# Fitting a helical minibinder to a PilZ domain protein

This site on a PilZ domain protein from Paenibacillus poses a problem of mixed chemistry. Its leucine, isoleucine and phenylalanine side chains lie among arginines, aspartates and glutamines, so a binder has to cover nonpolar surface while leaving polar groups with a partner or access to water.

The target sequence: MNIGEGDDADFAYLRHLQTEREKNQHRHFFRVALEIELKLQPKPADRAAGKDEPLVLTTLDISGGGLSFLCPDPLEPSKEVQGSVYLRTNIHQKHIPFTGKIISCTRHTDQKYRIALKFVEIKDTFRSDIIRFCLYKQTEMRNKFKNYPI

The starting design, a 73-residue minibinder with four helices: SDEELDEFIEFAYNYAEAELSEPVARAVRERLRERASKLREEDIIAFKERAFQPNPEEEALRNLAELLRAVDQ

Folding the sequences together gives this model.
């Protein structure tokens, strides 16, 4: 008699925990230190002055919920920005558009600011793409260093 | 190795937290830590392959349940 290999019991337990969670208030996204191409649209004042080119930057870290980067110009907390990140693997490449909200901006050096933003508009499928990318890169990075403990 | 096993447990936690919720992720981590020596490389590979595919909530739950079943044996 095969009483099931425990999958029904484990599934029911995990589903119960998932059902009991508070809706979206406590969703957490792990962060991975990754240098990814980031483009931010120019400020409205800059666009009015004819500066239409996006600002090309590199992330310090990224998660399903946001990212951080170094920038030569400060960005005010609470302001919204439109941008994109470019996810690339050996076999997949994808531009992910988003609207973000600046949550911190601190001076890093005399010439640069460390800025963090959270995603306030991003399609669910694109957020999932970022999460899977982070999982993949975390595995890839650890394999590269498994013989040299940090 | 122990380092690779710890890295996998963190992978499974991050997957569960991001795709589902923190309570599920904690439950998965606790179970895996208790029975980490029972994880086989084939189970780790199978889980990672499923984790890299698009995973609606129900599929993520089943992926984790299958992983937990593997360590209960």
């Amino acid at each position: 008699m095969n009483i099931g290999e425990g999958d029904d019991a484990d599934f029911a337990y995990l589903r119960h925990l998932q059902t009991e969670r508070e809706k979206n208030q406590h969703r957490h996204f792990f962060r991975v230190a990754l240098e990814i191409e980031l483009k931010l649209q120019p400020k409205p004042a800059d666009r009015a002055a004819g500066k239409d080119e996006p600002l090309v930057l590199t992330t310090l870290d990224i998660s399903g919920g946001g990212l951080s980067f170094l920038c030569p110009d400060p960005l005010e907390p609470s302001k919204e920005v439109q941008g994109s990140v470019y996810l690339r693997t050996n076999i997949h490449q994808k531009h992910i558009p988003f609207t973000g909200k600046i949550i911190s901006c601190t001076r890093h050096t005399d010439q640069k600011y460390r800025i963090a933003l959270k995603f306030v508009e991003i399609k669910d499928t694109f957020r999932s793409d970022i999460i899977r990318f982070c999982l993949y890169k975390q595995t890839e990075m650890r394999n590269k260093f498994k013989n040299y403990p940090i | 190795s122990d380092e690779e096993l710890d890295e996998f447990i963190e992978f499974a936690y991050n997957y569960a937290e991001a795709e589902l919720s923190e309570p599920v992720a904690r439950a998965v981590r606790e179970r895996l830590r208790e029975r980490a020596s029972k994880l086989r490389e084939e189970d780790i590979i199978a889980f990672k392959e499923r984790a890299f595919q698009p995973n609606p909530e129900e599929e993520a739950l089943r992926n984790l349940a299958e992983l937990l079943r593997a360590v209960d044996q």

All structures and binding effects described here are computed predictions, and none has been measured.

At the start, binder helices 1 and 3 meet the region around target Leu135, with helix 1 also reaching the loop that carries target Phe30. Helices 2 and 4 lie against the target helix bearing Phe11, Leu14 and Gln18. Each mutant makes one or more replacements in the incumbent, the best binder design so far, and is compared with it.

## The target's Phe11 helix and Phe30 loop

Changing alanine 65 to asparagine in helix 4 is predicted to impair binding. Ala65 rests against target Asp10 and Phe11, whereas asparagine keeps only Phe11. Binder Leu61 and Arg62 also lose target Phe11, and binder Leu68 loses target Leu14, suggesting that the larger, polar side chain unseats the helix.

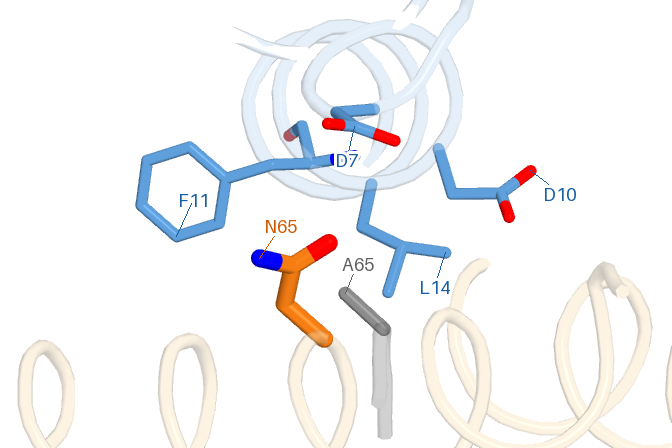
Alanine 65 (gray) to asparagine (orange), with target Asp7, Asp10, Phe11 and Leu14 in blue. In every panel, a dashed line is a polar contact in that particular model; some don't hold up in repeat predictions, and the text doesn't count them.

A mutant combining alanine 18 to glycine, proline 23 to glutamate and leucine 64 to serine ranks far worse. It cannot be placed reliably on the target. In helix 1, Ala18 had nestled against target Phe30 and Ile131, while the other two residues only grazed the target. Glycine removes that methyl group and tends to loosen helices, a plausible but unisolated cause.

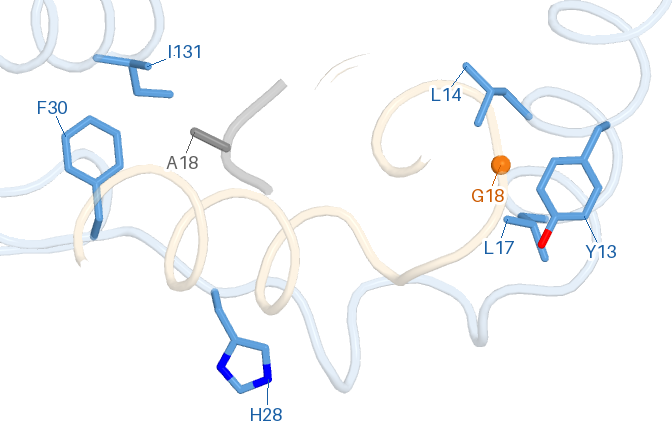
Alanine 18 to glycine, overlaid on the incumbent's pose, near target His28, Phe30 and Ile131.

For asparagine 14 to glutamate, alanine 18 to glutamate and serine 21 to proline, the predicted effect is strongly negative. Again no dependable pose emerges. Binder Asn14 had hydrogen-bonded to target Gln138, and Ser21, in the following loop, to target Gln18. Losing those bonds or pushing charge against target Phe30 could each contribute.

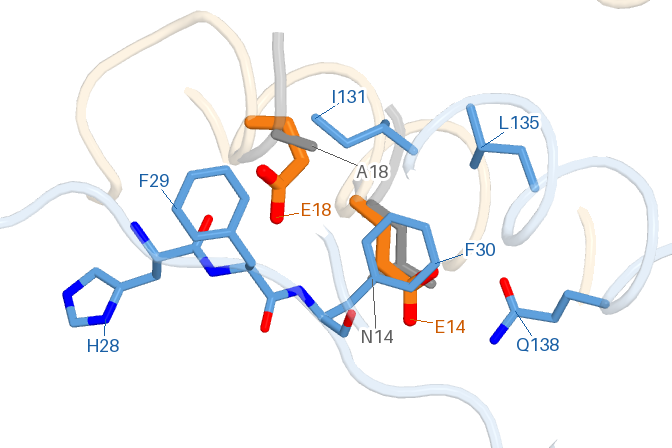
Alanine 18 and asparagine 14 to glutamate, overlaid on the incumbent's pose, with target Phe30, Ile131 and Gln138.

## Around target Ile131 and Arg132

Changing glutamate 19 to phenylalanine in helix 1 is predicted to improve binding. The glutamate only brushed target Ile131 and Arg132; the ring settles onto target Ser128 and Ile131, and binder Leu20 gains a backbone hydrogen bond to target Gln18. An aromatic ring probably covers the isoleucine better than a carboxylate can. This mutant becomes the incumbent.

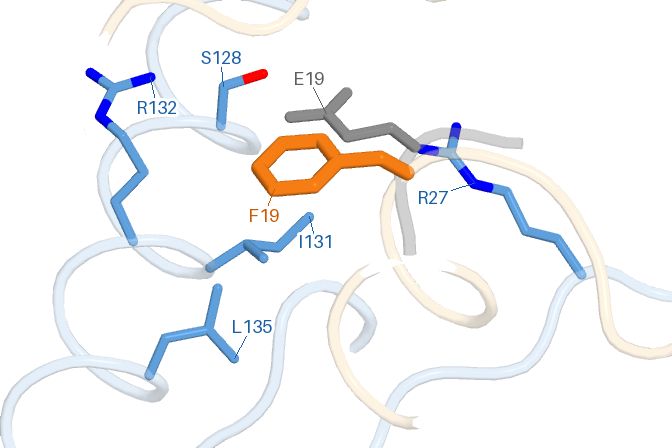
Glutamate 19 to phenylalanine, beside target Ser128, Ile131 and Arg132.

Together, phenylalanine 19 to glutamate, leucine 20 to glycine and proline 54 to glutamate rank far worse. The ring's packing disappears, Gly20 keeps its backbone bond to target Gln18 but no longer packs there, and loop residue Glu54 reaches target Arg132 while approaching the like charge of target Asp129. New contacts elsewhere apparently cannot compensate.

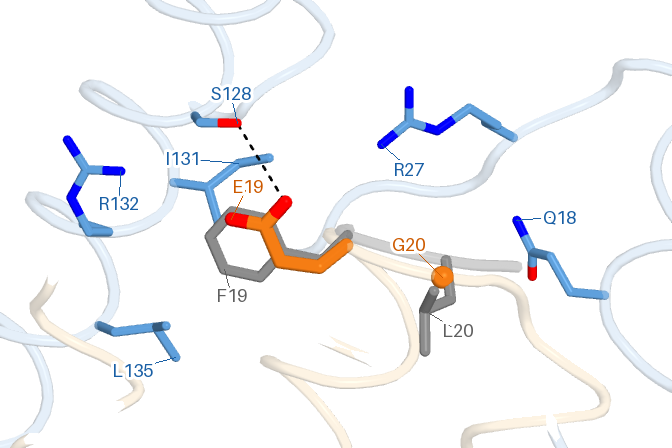
Phenylalanine 19 to glutamate and leucine 20 to glycine, with target Gln18, Ser128 and Ile131.

The combination of asparagine 14 to valine, glutamate 41 to tryptophan and alanine 51 to tyrosine is predicted to impair binding greatly. Its placement is uncertain. Asn14 had lain against target Phe30; in helix 3, Glu41 had no lasting contact and Ala51 skimmed target Arg132. Crowding by tyrosine and the loss of asparagine are both possible explanations.

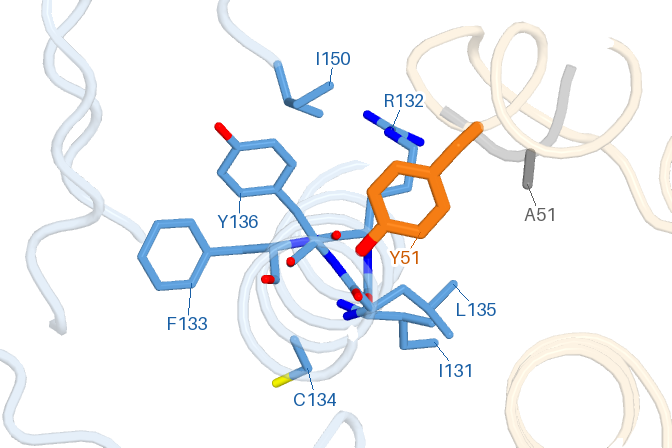
Alanine 51 to tyrosine, overlaid on the incumbent's pose, near target Arg132, Leu135 and Tyr136.

With glutamine 53 to glycine, in the loop after helix 3, the predicted effect is neutral. A glancing contact with target Arg132 becomes a backbone hydrogen bond, whose value may be offset by glycine's flexibility. The incumbent keeps glutamine.

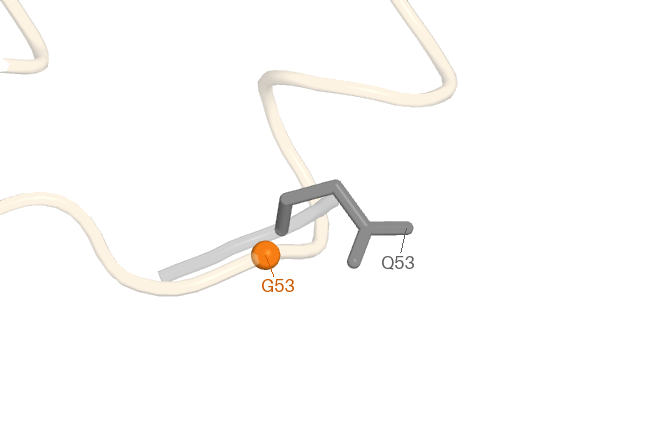
Glutamine 53 to glycine, with no target residue near enough to draw.

## Target Leu135 and the edges of the interface

Changing tyrosine 15 to phenylalanine in helix 1 leaves the ranking about the same. Either ring lies against target Leu135, so the hydroxyl seems to matter little. Although binder Phe19 and Phe52 gain contacts with target Arg132, the replacement is not carried forward.

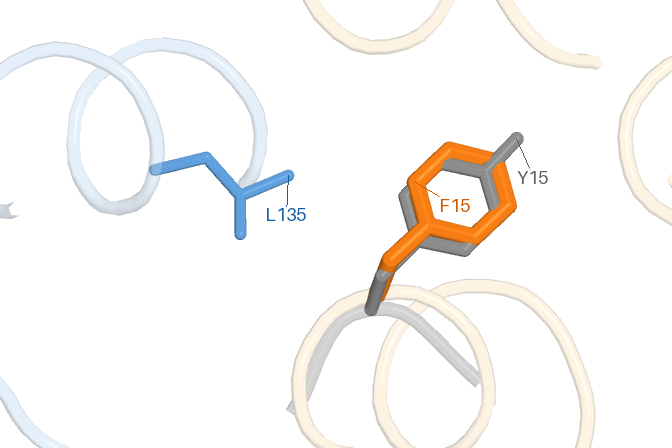
Tyrosine 15 to phenylalanine, beside target Leu135.

A mutant with phenylalanine 11 to tyrosine, leucine 61 to valine and aspartate 72 to glutamate ranks far worse. Each position keeps its neighbors: Tyr11 meets target Leu135, Val61 meets target Phe11, Leu14 and Arg15, and Glu72 stays near the like-charged target Asp10. Binder Phe52, however, loses target Leu135. Conservative replacements may alter the closeness of a fit even when their partners persist.

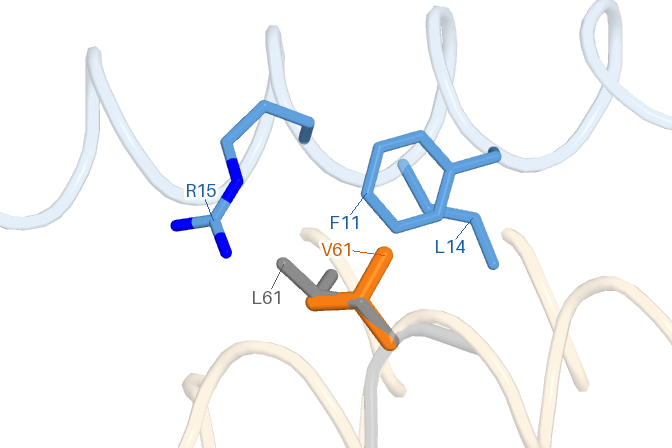
Leucine 61 to valine, with target Phe11, Leu14 and Arg15.

For glutamate 4 to aspartate, glutamate 7 to tryptophan and proline 23 to glutamate, the predicted effect is positive. Positions 4 and 7, early in helix 1, previously had no stable partners. Now Asp4 forms salt bridges with target Arg142 and Lys146, and Trp7 lies against target Thr139 and Arg142. In helix 2, Glu23 gives up proline's packing against target Arg21. Extending the interface along helix 1 probably explains the gain, and all three replacements enter the incumbent.

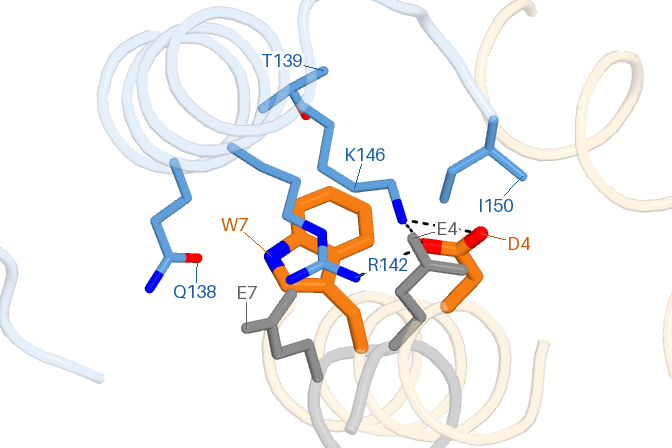
Glutamate 7 to tryptophan and glutamate 4 to aspartate, with target Thr139, Arg142 and Lys146.

On its own, phenylalanine 19 to isoleucine is predicted to impair binding severely. Where the ring covered target Ser128 and Ile131, isoleucine only grazes target Arg27 and Ile131. As glutamate also makes little contact here, the position seems to need the ring's reach and shape as well as nonpolar character.

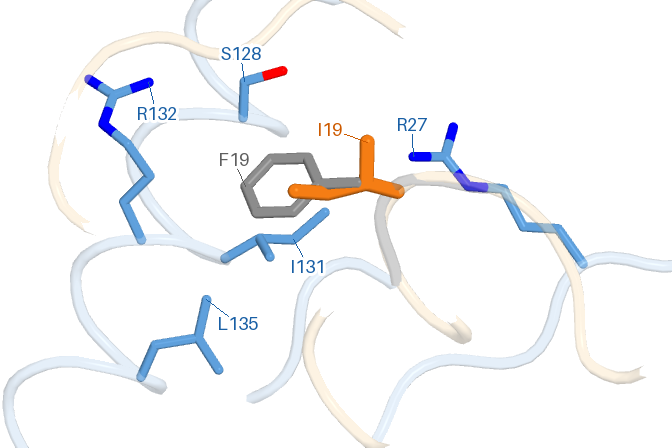
Phenylalanine 19 to isoleucine, near target Arg27, Ser128 and Ile131.

The helix 4 mutant glutamate 59 to isoleucine ranks better and becomes the incumbent. Neither side chain touches the target consistently, so direct contact does not explain the result. Elsewhere, binder Phe52 gains a backbone hydrogen bond to target Arg132 and packing against target Thr139, and binder Glu58 meets target Phe11, while binder Val28 loses target Leu14. A small shift in seating may be responsible.

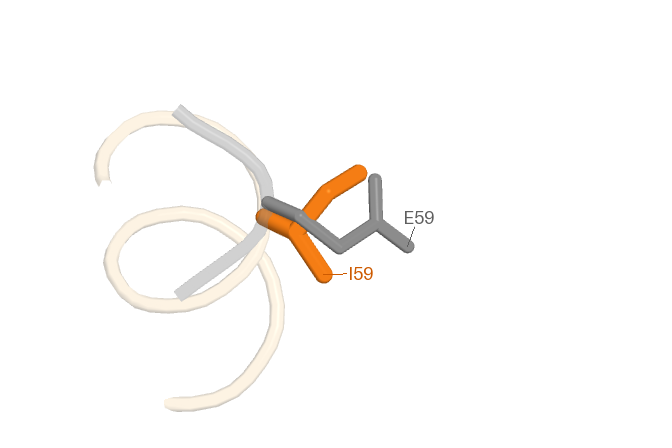
Glutamate 59 to isoleucine, with no target residue close enough to show.

Combining tyrosine 15 to phenylalanine, alanine 51 to valine and proline 54 to glutamate has a negative predicted effect. Glu54 forms a salt bridge with target Arg132 but sits near target Asp129, which may repel it. Val51 loses alanine's faint contact with target Leu135, and binder Phe52 loses target Thr139. Because Phe15 alone was neutral earlier, suspicion falls on the other two replacements.

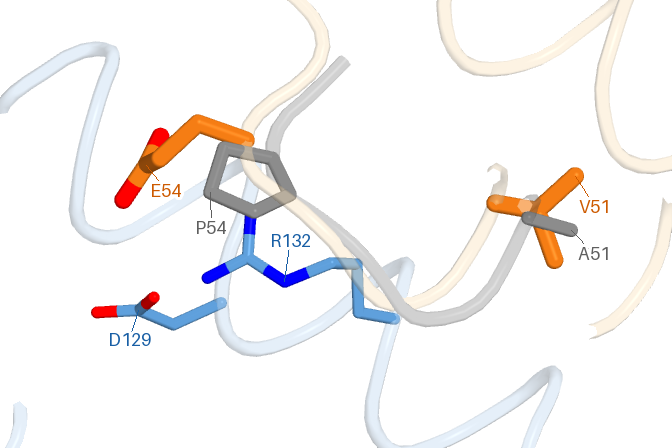
Proline 54 to glutamate and alanine 51 to valine, with target Asp129 and Arg132.

Back in helix 1, phenylalanine 11 to leucine ranks worse. Both side chains contact target Leu135, so the partners offer no explanation. The broader ring may simply cover that surface more fully.

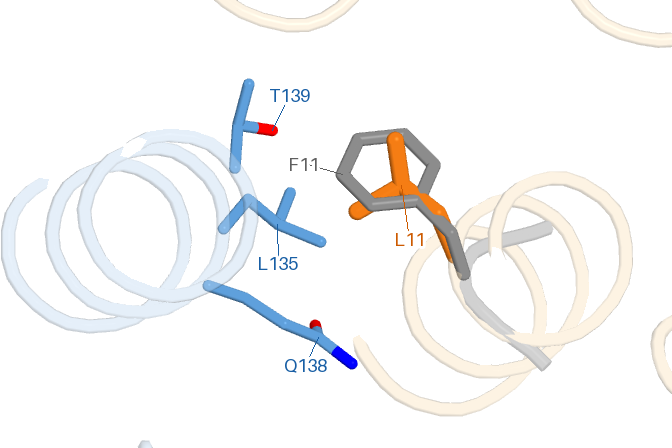
Phenylalanine 11 to leucine, with target Leu135, Gln138 and Thr139.

With phenylalanine 11 to valine, asparagine 55 to arginine and leucine 64 to isoleucine, the predicted effect is strongly negative. Valine scarcely reaches target Leu135, positions 55 and 64 remain marginal contacts, and helix 4 loses some packing against target Asp10, Phe11 and Gln18. This fits a need for bulk at binder position 11, though the replacements cannot be separated here.

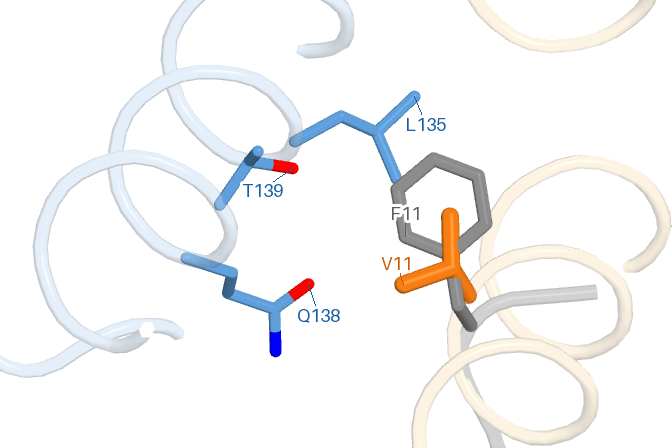
Phenylalanine 11 to valine, near target Leu135, Gln138 and Thr139.

Changing aspartate 4 to glutamate is predicted to impair binding. Aspartate pairs with both target Arg142 and Lys146, whereas glutamate retains only the lysine, and binder Phe52 also loses target Thr139. This reversal isolates a contribution from Asp4. With the charge unchanged, the shorter side chain probably positions its carboxylate better.

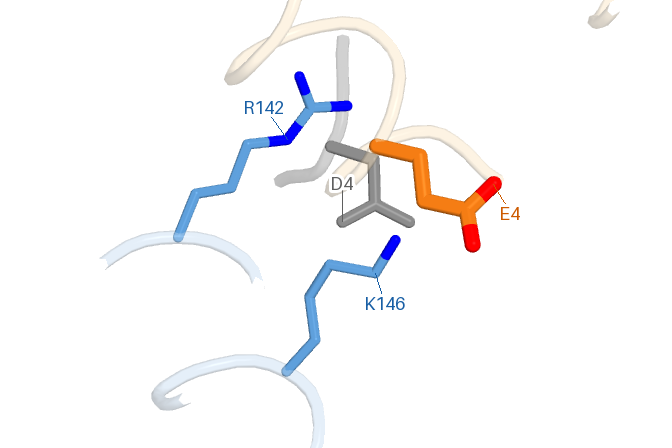
Aspartate 4 to glutamate, beside target Arg142 and Lys146.

## Target Phe11 and His28

The helix 4 replacement arginine 62 to isoleucine ranks far worse. Arg62 had lain against target Phe11, and the mutant has no trustworthy pose. Arginine's long chain and flat, charged tip can both suit an aromatic ring, and a short, branched side chain may be unable to substitute.

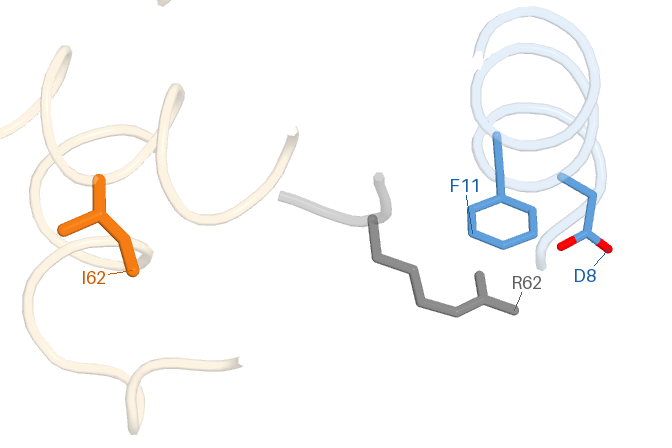
Arginine 62 to isoleucine, overlaid on the incumbent's pose, with target Asp8 and Phe11.

Together, glutamate 17 to aspartate, valine 28 to leucine and glutamate 58 to lysine are predicted to impair binding greatly. Asp17 hardly reaches target His28, against which glutamate had packed. Leu28 loses valine's light touch on target Leu14, and Lys58 loses target Phe11. The losses may add up, despite new hydrogen bonds elsewhere.

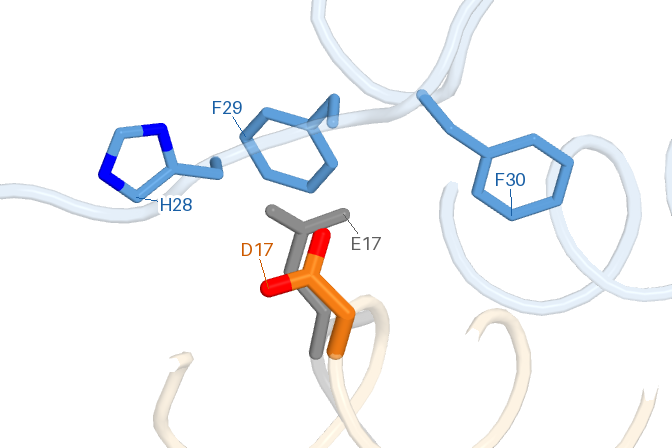
Glutamate 17 to aspartate, with target His28, Phe29 and Phe30.

## The whole interface

The best design carries glutamate 4 to aspartate, glutamate 7 to tryptophan, glutamate 19 to phenylalanine, proline 23 to glutamate and glutamate 59 to isoleucine. It ranks far better than the start, and its interface is predicted with confidence.

Its sequence: SDEDLDWFIEFAYNYAEAFLSEEVARAVRERLRERASKLREEDIIAFKERAFQPNPEEIALRNLAELLRAVDQ

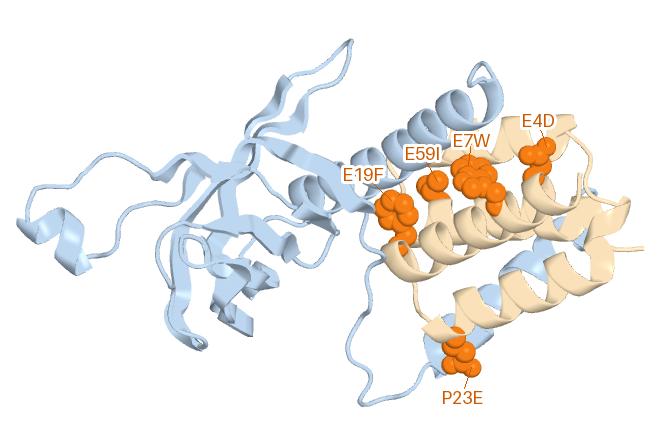
The final complex, with the target pale blue, the binder pale orange and side chains that differ from the start as orange spheres.

The predictions favor a binder whose first helix presents aromatic rings: Phe19 against target Ser128 and Ile131, and Phe11 with either tyrosine or phenylalanine at position 15 against target Leu135, supported by binder Phe52. They favor aspartate at position 4, facing target Arg142 and Lys146. Binder Trp7 extends this surface, though its own contribution is untested, and Ile59 appears to help indirectly.

Along the target's Phe11 helix, they favor keeping binder Arg62 long and Ala65 small, with Leu61 packed alongside. They disfavor aliphatic substitutes for the rings at binder positions 11 and 19. Less certainly, since the evidence comes from combined mutants, they argue against disturbing binder Asn14 and Ala18 beside target Phe30, or placing an acid at binder position 54 near target Asp129.